Designing a minibinder against a translational machinery protein from Pseudomonadota

The site on this Pseudomonadota translational machinery protein posed a problem of mixed chemistry. Nonpolar side chains and histidines on its strands lay beside helices and loops bearing both acidic and basic groups, so a binder had to cover greasy surface while accommodating charges of either sign. All structures and binding effects described here came from computational prediction, and none was measured experimentally.

Target sequence: MSVSHAVVWLDHQHAQILNPDAPEAPAVMLHAHAYQTRQHGSRVRTEHEFFGAVCDALSKAGEILVTGGHTAQADFRHYVGKHRAALAPQIAGWEILDRPTEAQLRVYAQHYFRRHDRMTGDTPLR

Starting 76-residue minibinder: MKFIFLSKKEDGFFLAQSEDGDYYVFFAGDEYFRDFLEDPEDYIDFRTKSKKIAIERYKEYVKAFKAFQESLAESQ

Modelled complex:
């Protein structure tokens, strides 16, 4: 029995989310609006609202691959651990990627989950 | 800034026009809806002067989000 897969690429301002097993479904694009208006009192609050939206979009996936730059991943991992701990068991891995296209992200995730599922055989649920 | 909402909520997305005439797409999850009402500017995802482009982007975002969610259910 297979599980559903999702991959996200993110930095502090953008997230591209897709199911690598569903080429007919376009990527979901989410944006953080840290620059859109005049000065805000807290950039950290806006970032947490953005990361929260990313987690909500990913919540139904059986296995999640998180990609992005070093700093964005560290911040997102911290956010998940503090505010979305229930999502953490669904995250299969963390990989550094630099601004892939949608097609590049899809291929990367397809290869990742093929290798991951063969090696682990649903590790946490077994 | 004041907004006149042109759509009801669809999967956390909203379409609105500002008092200056620009059009905005917002995204706010359900748990942030109260905060969104107080400070909508924190939740802007897209801005344009064109009503046509704003409507197209709003529909595109909602459609993509629904397709992604449906694809996860089909894998189960």
């Amino acid at each position: 029995m297979s599980v559903s897969h999702a991959v996200v690429w993110l930095d502090h301002q953008h997230a591209q989310i897709l199911n690598p097993d569903a080429p007919e479904a376009p990527a979901v694009m989410l944006h953080a609006h840290a620059y859109q208006t005049r000065q805000h009192g807290s950039r950290v609050r806006t970032e947490h609202e953005f990361f929260g939206a990313v987690c909500d979009a990913l919540s139904k996936a059986g296995e999640i691959l998180v990609t992005g730059g070093h700093t964005a991943q560290a911040d997102f991992r911290h956010y998940v651990g503090k505010h979305r701990a229930a999502l953490a068991p669904q995250i299969a891995g963390w990989e550094i990627l630099d601004r892939p296209t949608e097609a590049q992200l899809r291929v990367y995730a397809q290869h990742y989950f093929r290798r991951h599922d063969r090696m682990t055989g649903d590790t946490p649920l077994r | 800034m004041k907004f006149i909402f042109l759509s009801k909520k669809e999967d956390g997305f909203f379409l609105a026009q500002s008092e200056d005439g620009d059009y905005y797409v917002f995204f706010a999850g359900d748990e942030y809806f109260r905060d969104f009402l107080e400070d909508p500017e924190d939740y802007i995802d897209f801005r344009t002067k064109s009503k046509k482009i704003a409507i197209e982007r709003y529909k595109e975002y909602v459609k993509a989000f629904k397709a992604f969610q449906e694809s996860l259910a089909e894998s189960q």

A script chose the mutations. Each variant was built on, and compared with, the best design so far, called the baseline.

1. Mutating binder Asp42 to Ser left predicted binding unchanged, and the baseline was kept. This loop aspartate had formed a salt bridge with target Arg45 but also lay near the like charge of Glu49. Serine only grazed both, so losing an attraction and a repulsion together may have evened out.

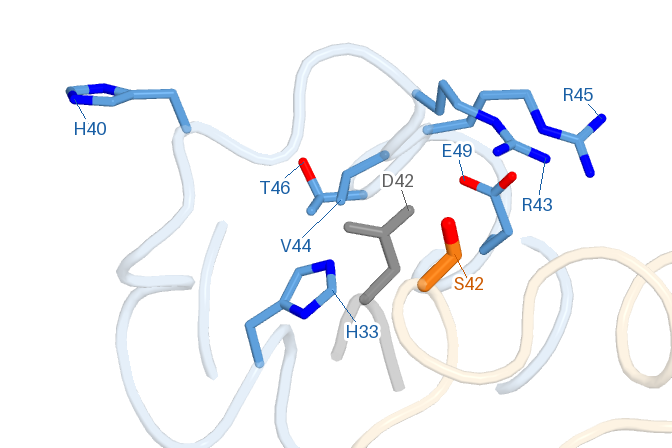
Binder Asp42 to Ser near target Arg45 and Glu49, with the old side chain gray, the new one orange and target residues blue. Throughout, dashed lines are the polar contacts of just the one model drawn; the text follows the consensus of the predictions, so the two can differ.

2. With binder Gln76 to Arg, predicted binding was again unchanged and the baseline stood. The terminal glutamine had only brushed target Ser4 and Lys60, and arginine only brushed Ser2, suggesting a position peripheral to the interface.

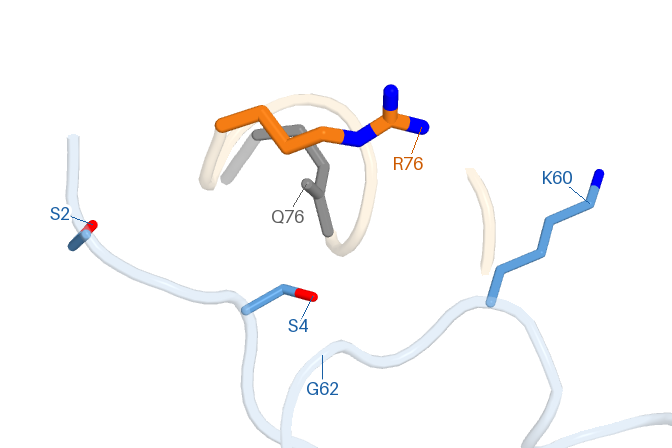
Binder Gln76 to Arg with target Ser2, Ser4 and Lys60.

3. Combining binder Glu31 to Trp, Arg47 to Leu and Leu72 to Tyr greatly reduced predicted binding, and the variant was discarded. Glu31 had paired with target Arg84, Arg47 had rested against Gln36, and Leu72 against Asn19, Lys60 and Ala61. The variant could not be placed reliably on the target, and no single mutation could be blamed.

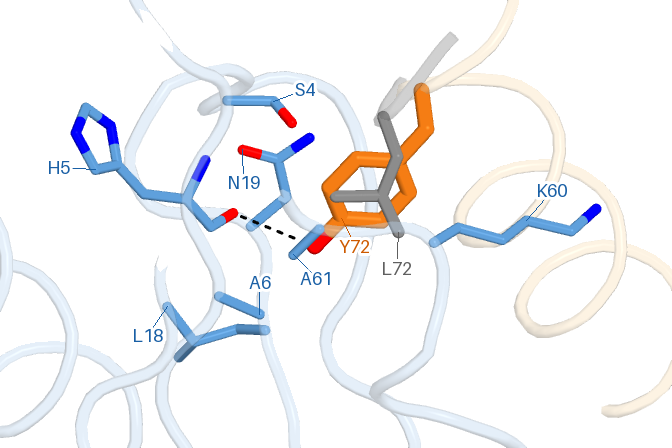
Binder Leu72 to Tyr with target Asn19, Lys60 and Ala61.

4. Binder Asp45 to Gly, Phe68 to Trp and Gln69 to Met together also reduced predicted binding sharply and were dropped. Asp45 had hydrogen-bonded to target His31, Gln69 had bonded to the Ala57 backbone, and Phe68 had covered Ala6, Ile17, Leu18, Asn19 and Val28. Lost bonds or crowding by the larger ring might have been responsible, but no dependable complex emerged to distinguish them.

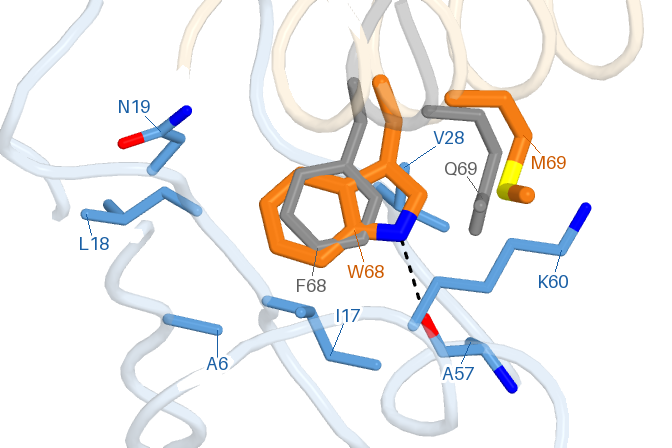
Binder Phe68 to Trp and Gln69 to Met with target Ile17, Leu18, Val28 and Ala57.

5. Binder Tyr32 to Ser improved predicted binding and became the baseline. In the first helix, tyrosine had lain against target Gly52 and hydrogen-bonded to Tyr79, whereas serine merely approached Asp56 and Arg84. Binder Met1 and Ile44 gained packing against target Tyr35, so removing the ring perhaps let the binder settle more favorably.

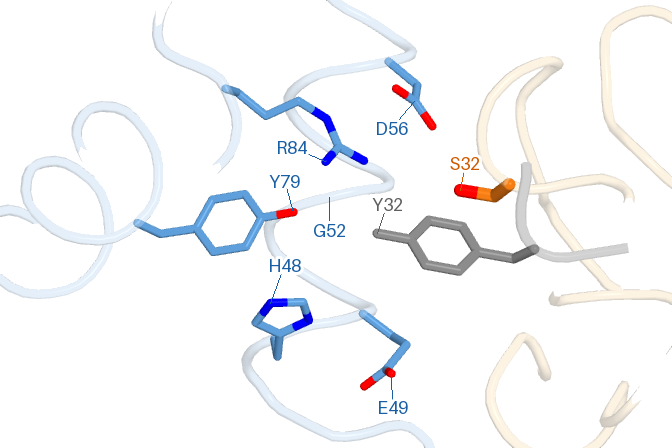
Binder Tyr32 to Ser with target Gly52, Asp56, Tyr79 and Arg84.

6. Pairing binder Ser71 to Ala with Leu72 to Gly caused a large reduction in predicted binding, and neither was retained. In the second helix, Ser71 had hydrogen-bonded to target Asn19, while Leu72 had lain against Ser4, Asn19, Lys60 and Ala61. No trustworthy arrangement was found. The loss of a hydroxyl, the loss of packing and glycine's weak helix propensity were all plausible causes.

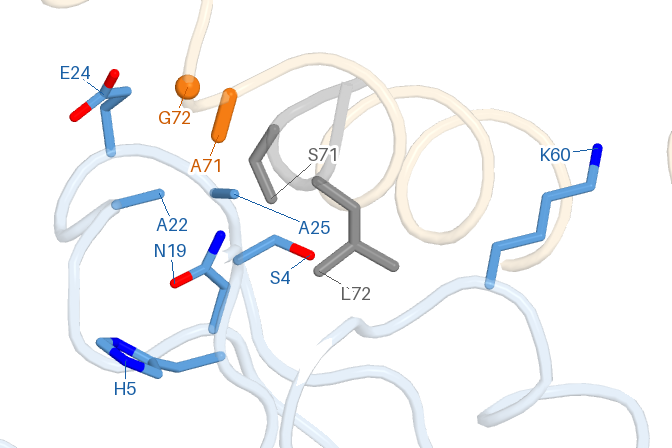
Binder Ser71 to Ala and Leu72 to Gly, laid onto the earlier design's pose, near target Ser4, Asn19 and Lys60.

7. Binder Leu72 to Phe, on its own, reduced predicted binding, so leucine stayed. The ring reached the same target residues, but neighboring binder Ser71 lost its backbone hydrogen bond to target Asn19. The bulkier side chain may have nudged the helix out of position.

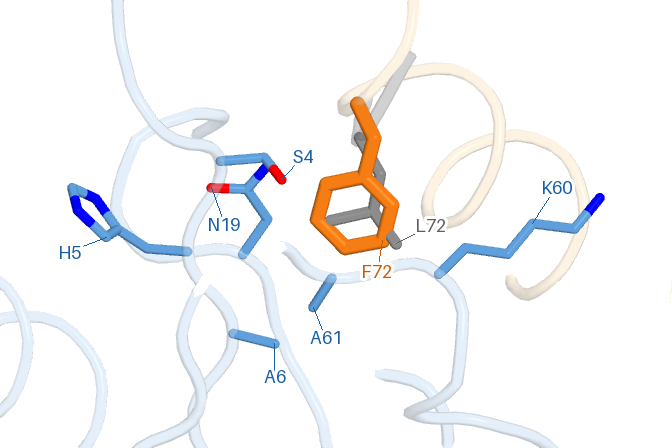
Binder Leu72 to Phe with target Ser4, Asn19, Lys60 and Ala61.

8. When binder Glu41 to Lys accompanied Leu72 to Ala, predicted binding was greatly reduced and the baseline held. Glu41 had rested on target Tyr35 and Thr37, and the variant had no reliable placement. Alanine probably could not fill the space leucine had occupied, although the charge reversal might also have contributed.

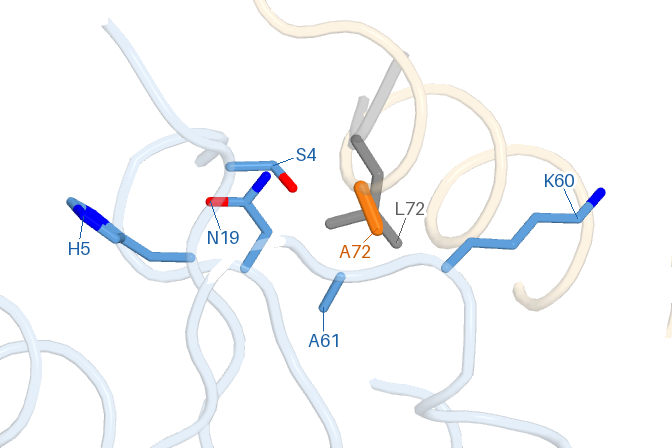
Binder Leu72 to Ala with target Ser4, Asn19, Lys60 and Ala61.

9. Binder Asp42 to Gly with Gln69 to Asn improved predicted binding, and both were carried forward. Glycine gave up a salt bridge, by then with target Arg43, but escaped the like charge of Glu49. Asparagine lost glutamine's bond to the target Ala57 backbone and only skimmed Lys60. Meanwhile, binder Ser32 gained hydrogen bonds to target Asp56 and Arg84, and binder Phe27 reached Ala57. The benefit seemed indirect and could not be assigned to either mutation.

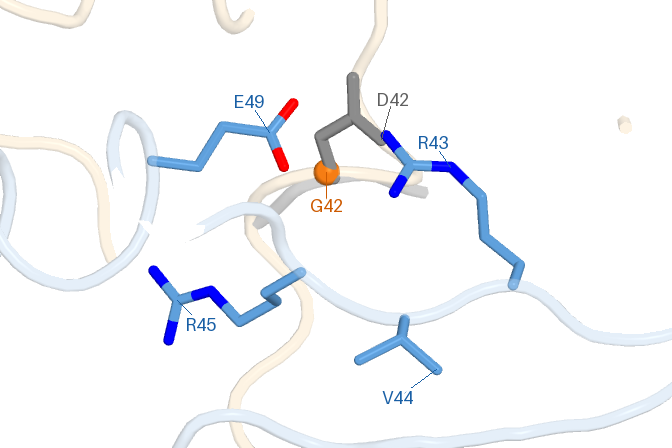
Binder Asp42 to Gly with target Arg43, Arg45 and Glu49.

10. Changing binder Phe27 to Asn reduced predicted binding and was not adopted. From the third strand, phenylalanine had covered target Leu30, Ala53 and Ala57, a nonpolar patch that the small amide hardly reached. Binder Ser32 also lost both hydrogen bonds, and new bonds elsewhere apparently did not compensate.

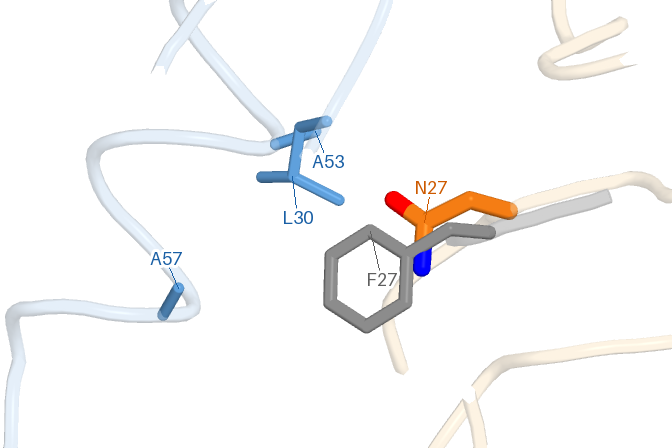
Binder Phe27 to Asn with target Leu30, Ala53 and Ala57.

11. Binder Tyr43 to Met likewise reduced predicted binding, leaving the baseline in place. Both loop side chains lay against target Glu49, so the contacts explained little. Methionine may have suited this acidic neighborhood less well because it lacked a hydrogen-bond donor.

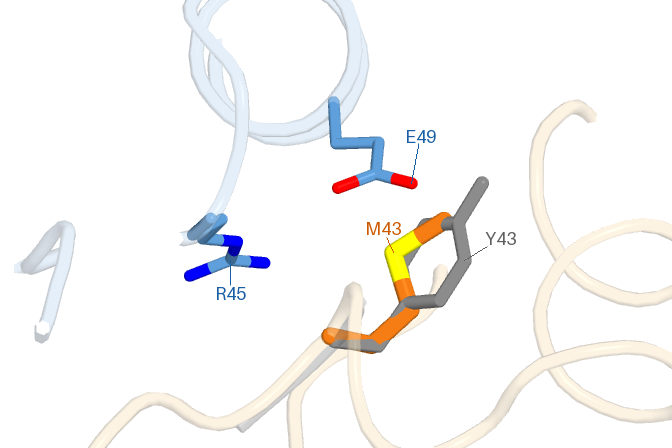
Binder Tyr43 to Met with target Arg45 and Glu49.

12. Introducing binder Glu41 to Phe, Gly42 to Glu and Phe68 to Arg reduced predicted binding severely, and the set was abandoned. No credible complex was obtained. The mutations removed a hydrogen bond from Glu41 to target His40, returned an acid to the vicinity of Glu49, and put a charge where Phe68 had met largely nonpolar surface. Any of these could have mattered.

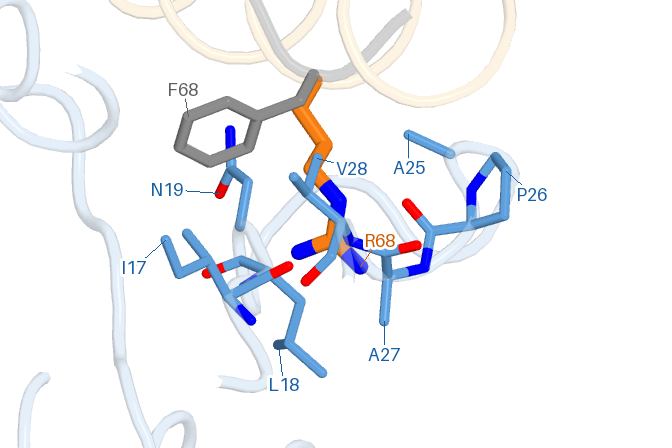
Binder Phe68 to Arg, laid onto the earlier design's pose, with target Ile17, Leu18, Asn19 and Val28.

13. With binder Tyr43 to Arg and Arg47 to Glu, predicted binding improved, giving a new baseline. Whereas tyrosine had simply leaned on target Glu49, arginine formed salt bridges with Glu49 and Asp56, bonded to the Glu49 backbone and lay over Ala53, though close to the positive Arg84. Position 47 lost its packing on target His33 and only brushed Tyr35. Charge pairing was a likely explanation, but neither mutation was tested alone.

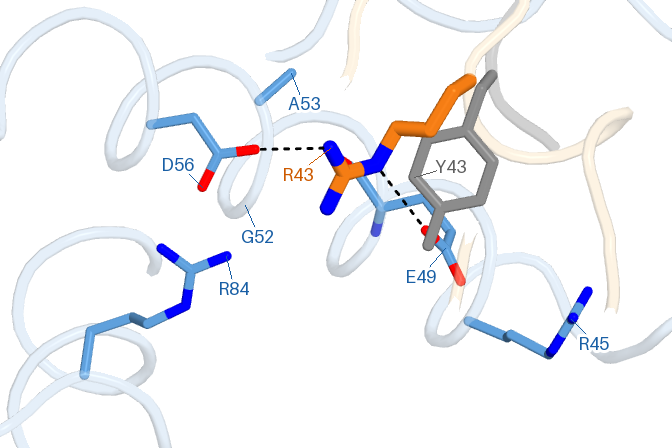
Binder Tyr43 to Arg with target Glu49, Ala53, Asp56 and Arg84.

14. The combination of binder Asp45 to Gln, Tyr58 to Phe and Ser75 to Asn improved predicted binding and was kept. On the fourth strand, glutamine retained contact with target Leu30 and traded a side-chain bond with His31 for one through its own backbone. Asn75 packed against target Ser4 and made a backbone bond to Ser2, both of which serine had scarcely reached. Position 58 made no persistent target contact before or after. The new backbone bonds may have helped, although the individual contributions remained unresolved.

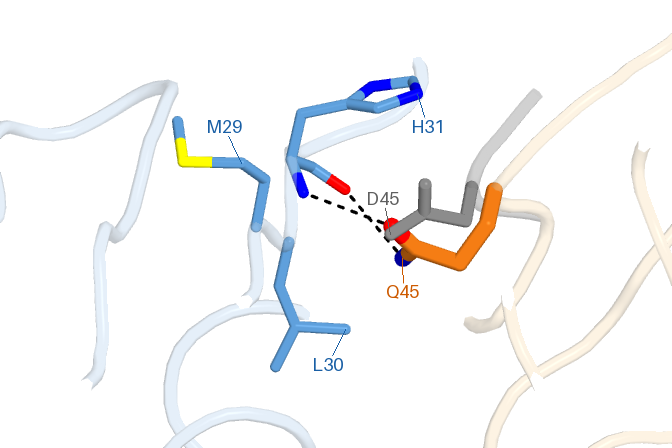
Binder Asp45 to Gln with target Met29, Leu30 and His31.

15. Binder Gly29 to Asn plus Phe65 to Met reduced predicted binding, and both were set aside. Asparagine replaced glycine's backbone bond to target Asp56 with a side-chain bond, while methionine kept contact with Val28 but lost Leu30. Binder Glu31 and Ser32 lost their links to target Arg84, and binder Gln45 lost its backbone bond to His31, suggesting a wider disturbance from either or both mutations.

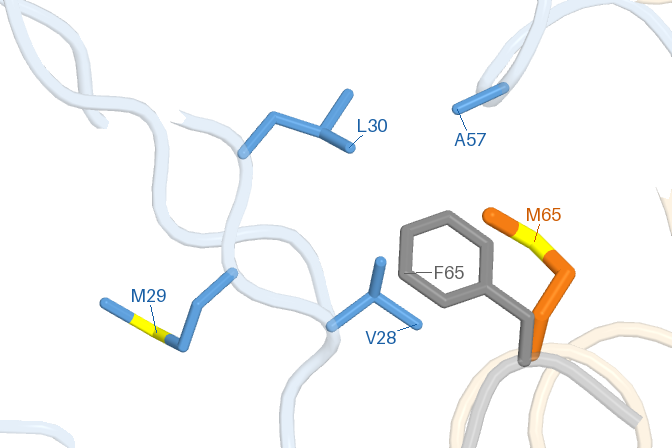
Binder Phe65 to Met with target Val28, Leu30 and Ala57.

16. For binder Phe27 to Trp, predicted binding was greatly reduced, and phenylalanine remained. Tryptophan still covered target Leu30, Ala53, Asp56 and Ala57, and even added a bond to the Ala53 backbone. However, binder Gly29 lost its bond to target Asp56, and binder Glu31 its salt bridge with Arg84. The larger ring probably displaced the adjoining loop and helix.

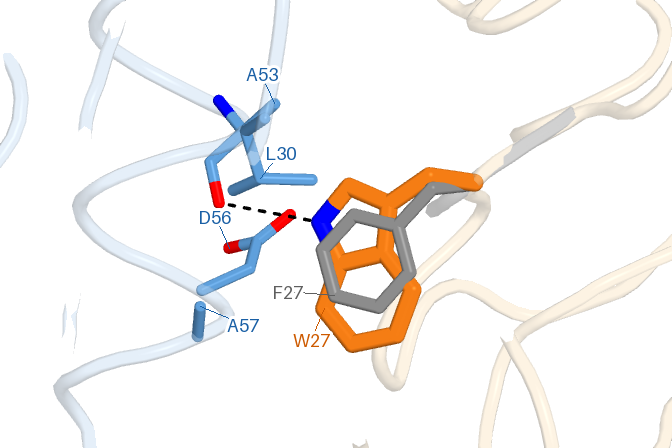
Binder Phe27 to Trp with target Leu30, Ala53, Asp56 and Ala57.

17. Binder Met1 to Gln reduced predicted binding and was not carried forward. Packing against target Tyr35 gave way to a hydrogen bond, perhaps a poor exchange at a solvent-exposed terminus. Farther away, binder Phe27 and Gly29 lost contact with target Asp56, while binder Asp30 came close to that like charge.

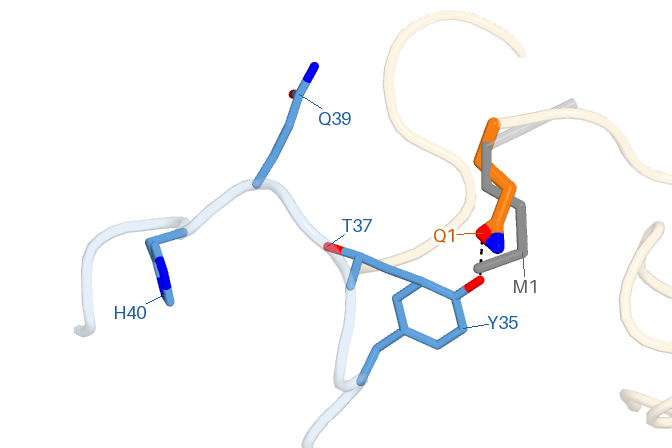
Binder Met1 to Gln with target Tyr35, Thr37 and His40.

18. After binder Glu41 to Gln, predicted binding was unchanged, so the baseline was retained. The amide preserved packing against target Tyr35 and added a hydrogen bond to it, suggesting that neither the negative charge nor the extra bond counted for much here.

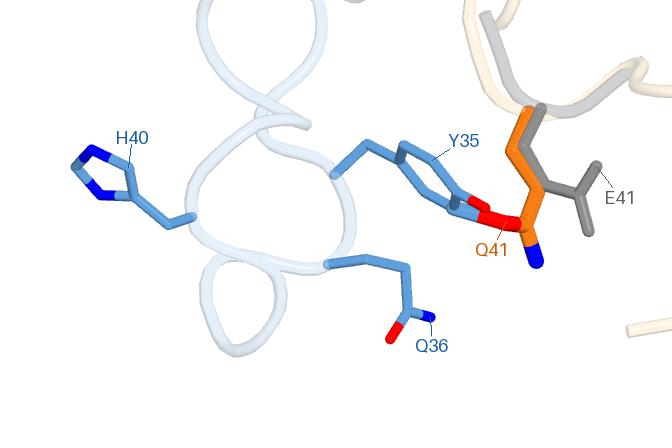
Binder Glu41 to Gln with target Tyr35, Gln36 and His40.

The best design was variant 14, with a confidently modelled interface and predicted binding greatly improved over the start. It carried Tyr32 to Ser, Asp42 to Gly, Tyr43 to Arg, Asp45 to Gln, Arg47 to Glu, Tyr58 to Phe, Gln69 to Asn and Ser75 to Asn.

Final sequence: MKFIFLSKKEDGFFLAQSEDGDYYVFFAGDESFRDFLEDPEGRIQFETKSKKIAIERFKEYVKAFKAFNESLAENQ

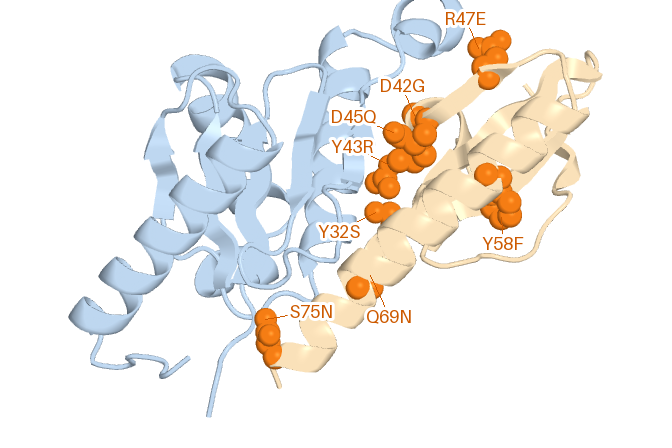
The whole final complex, with the target pale blue, the binder pale orange and side chains differing from the start as orange spheres.

Overall, the predictions favored closely fitted hydrophobic side chains. The clearest cases were binder Phe27, over target Leu30, Ala53 and Ala57, and binder Leu72, between target Ser4, Asn19, Lys60 and Ala61. Binder Met1 was preferred to glutamine against target Tyr35. Binder Phe65 on target Val28 and Leu30, and binder Phe68 on target Ile17 and Leu18, also appeared worth preserving, although they were only mutated in combinations.

Around this packing, the favored designs placed small, polar Ser32 beside target Asp56 and Arg84, and positive Arg43 between target Glu49 and Asp56. They also made backbone hydrogen bonds from binder Gly29, Gln45, Ser71 and Asn75 to target Asp56, His31, Asn19 and Ser2, respectively. The predictions argued against larger rings at binder positions 27 and 72, a small polar residue at 27, tyrosine at 32, methionine at 43 and, less certainly, shrinking Leu72. An added hydrogen bond was not expected to help when it came at the expense of the surrounding fit.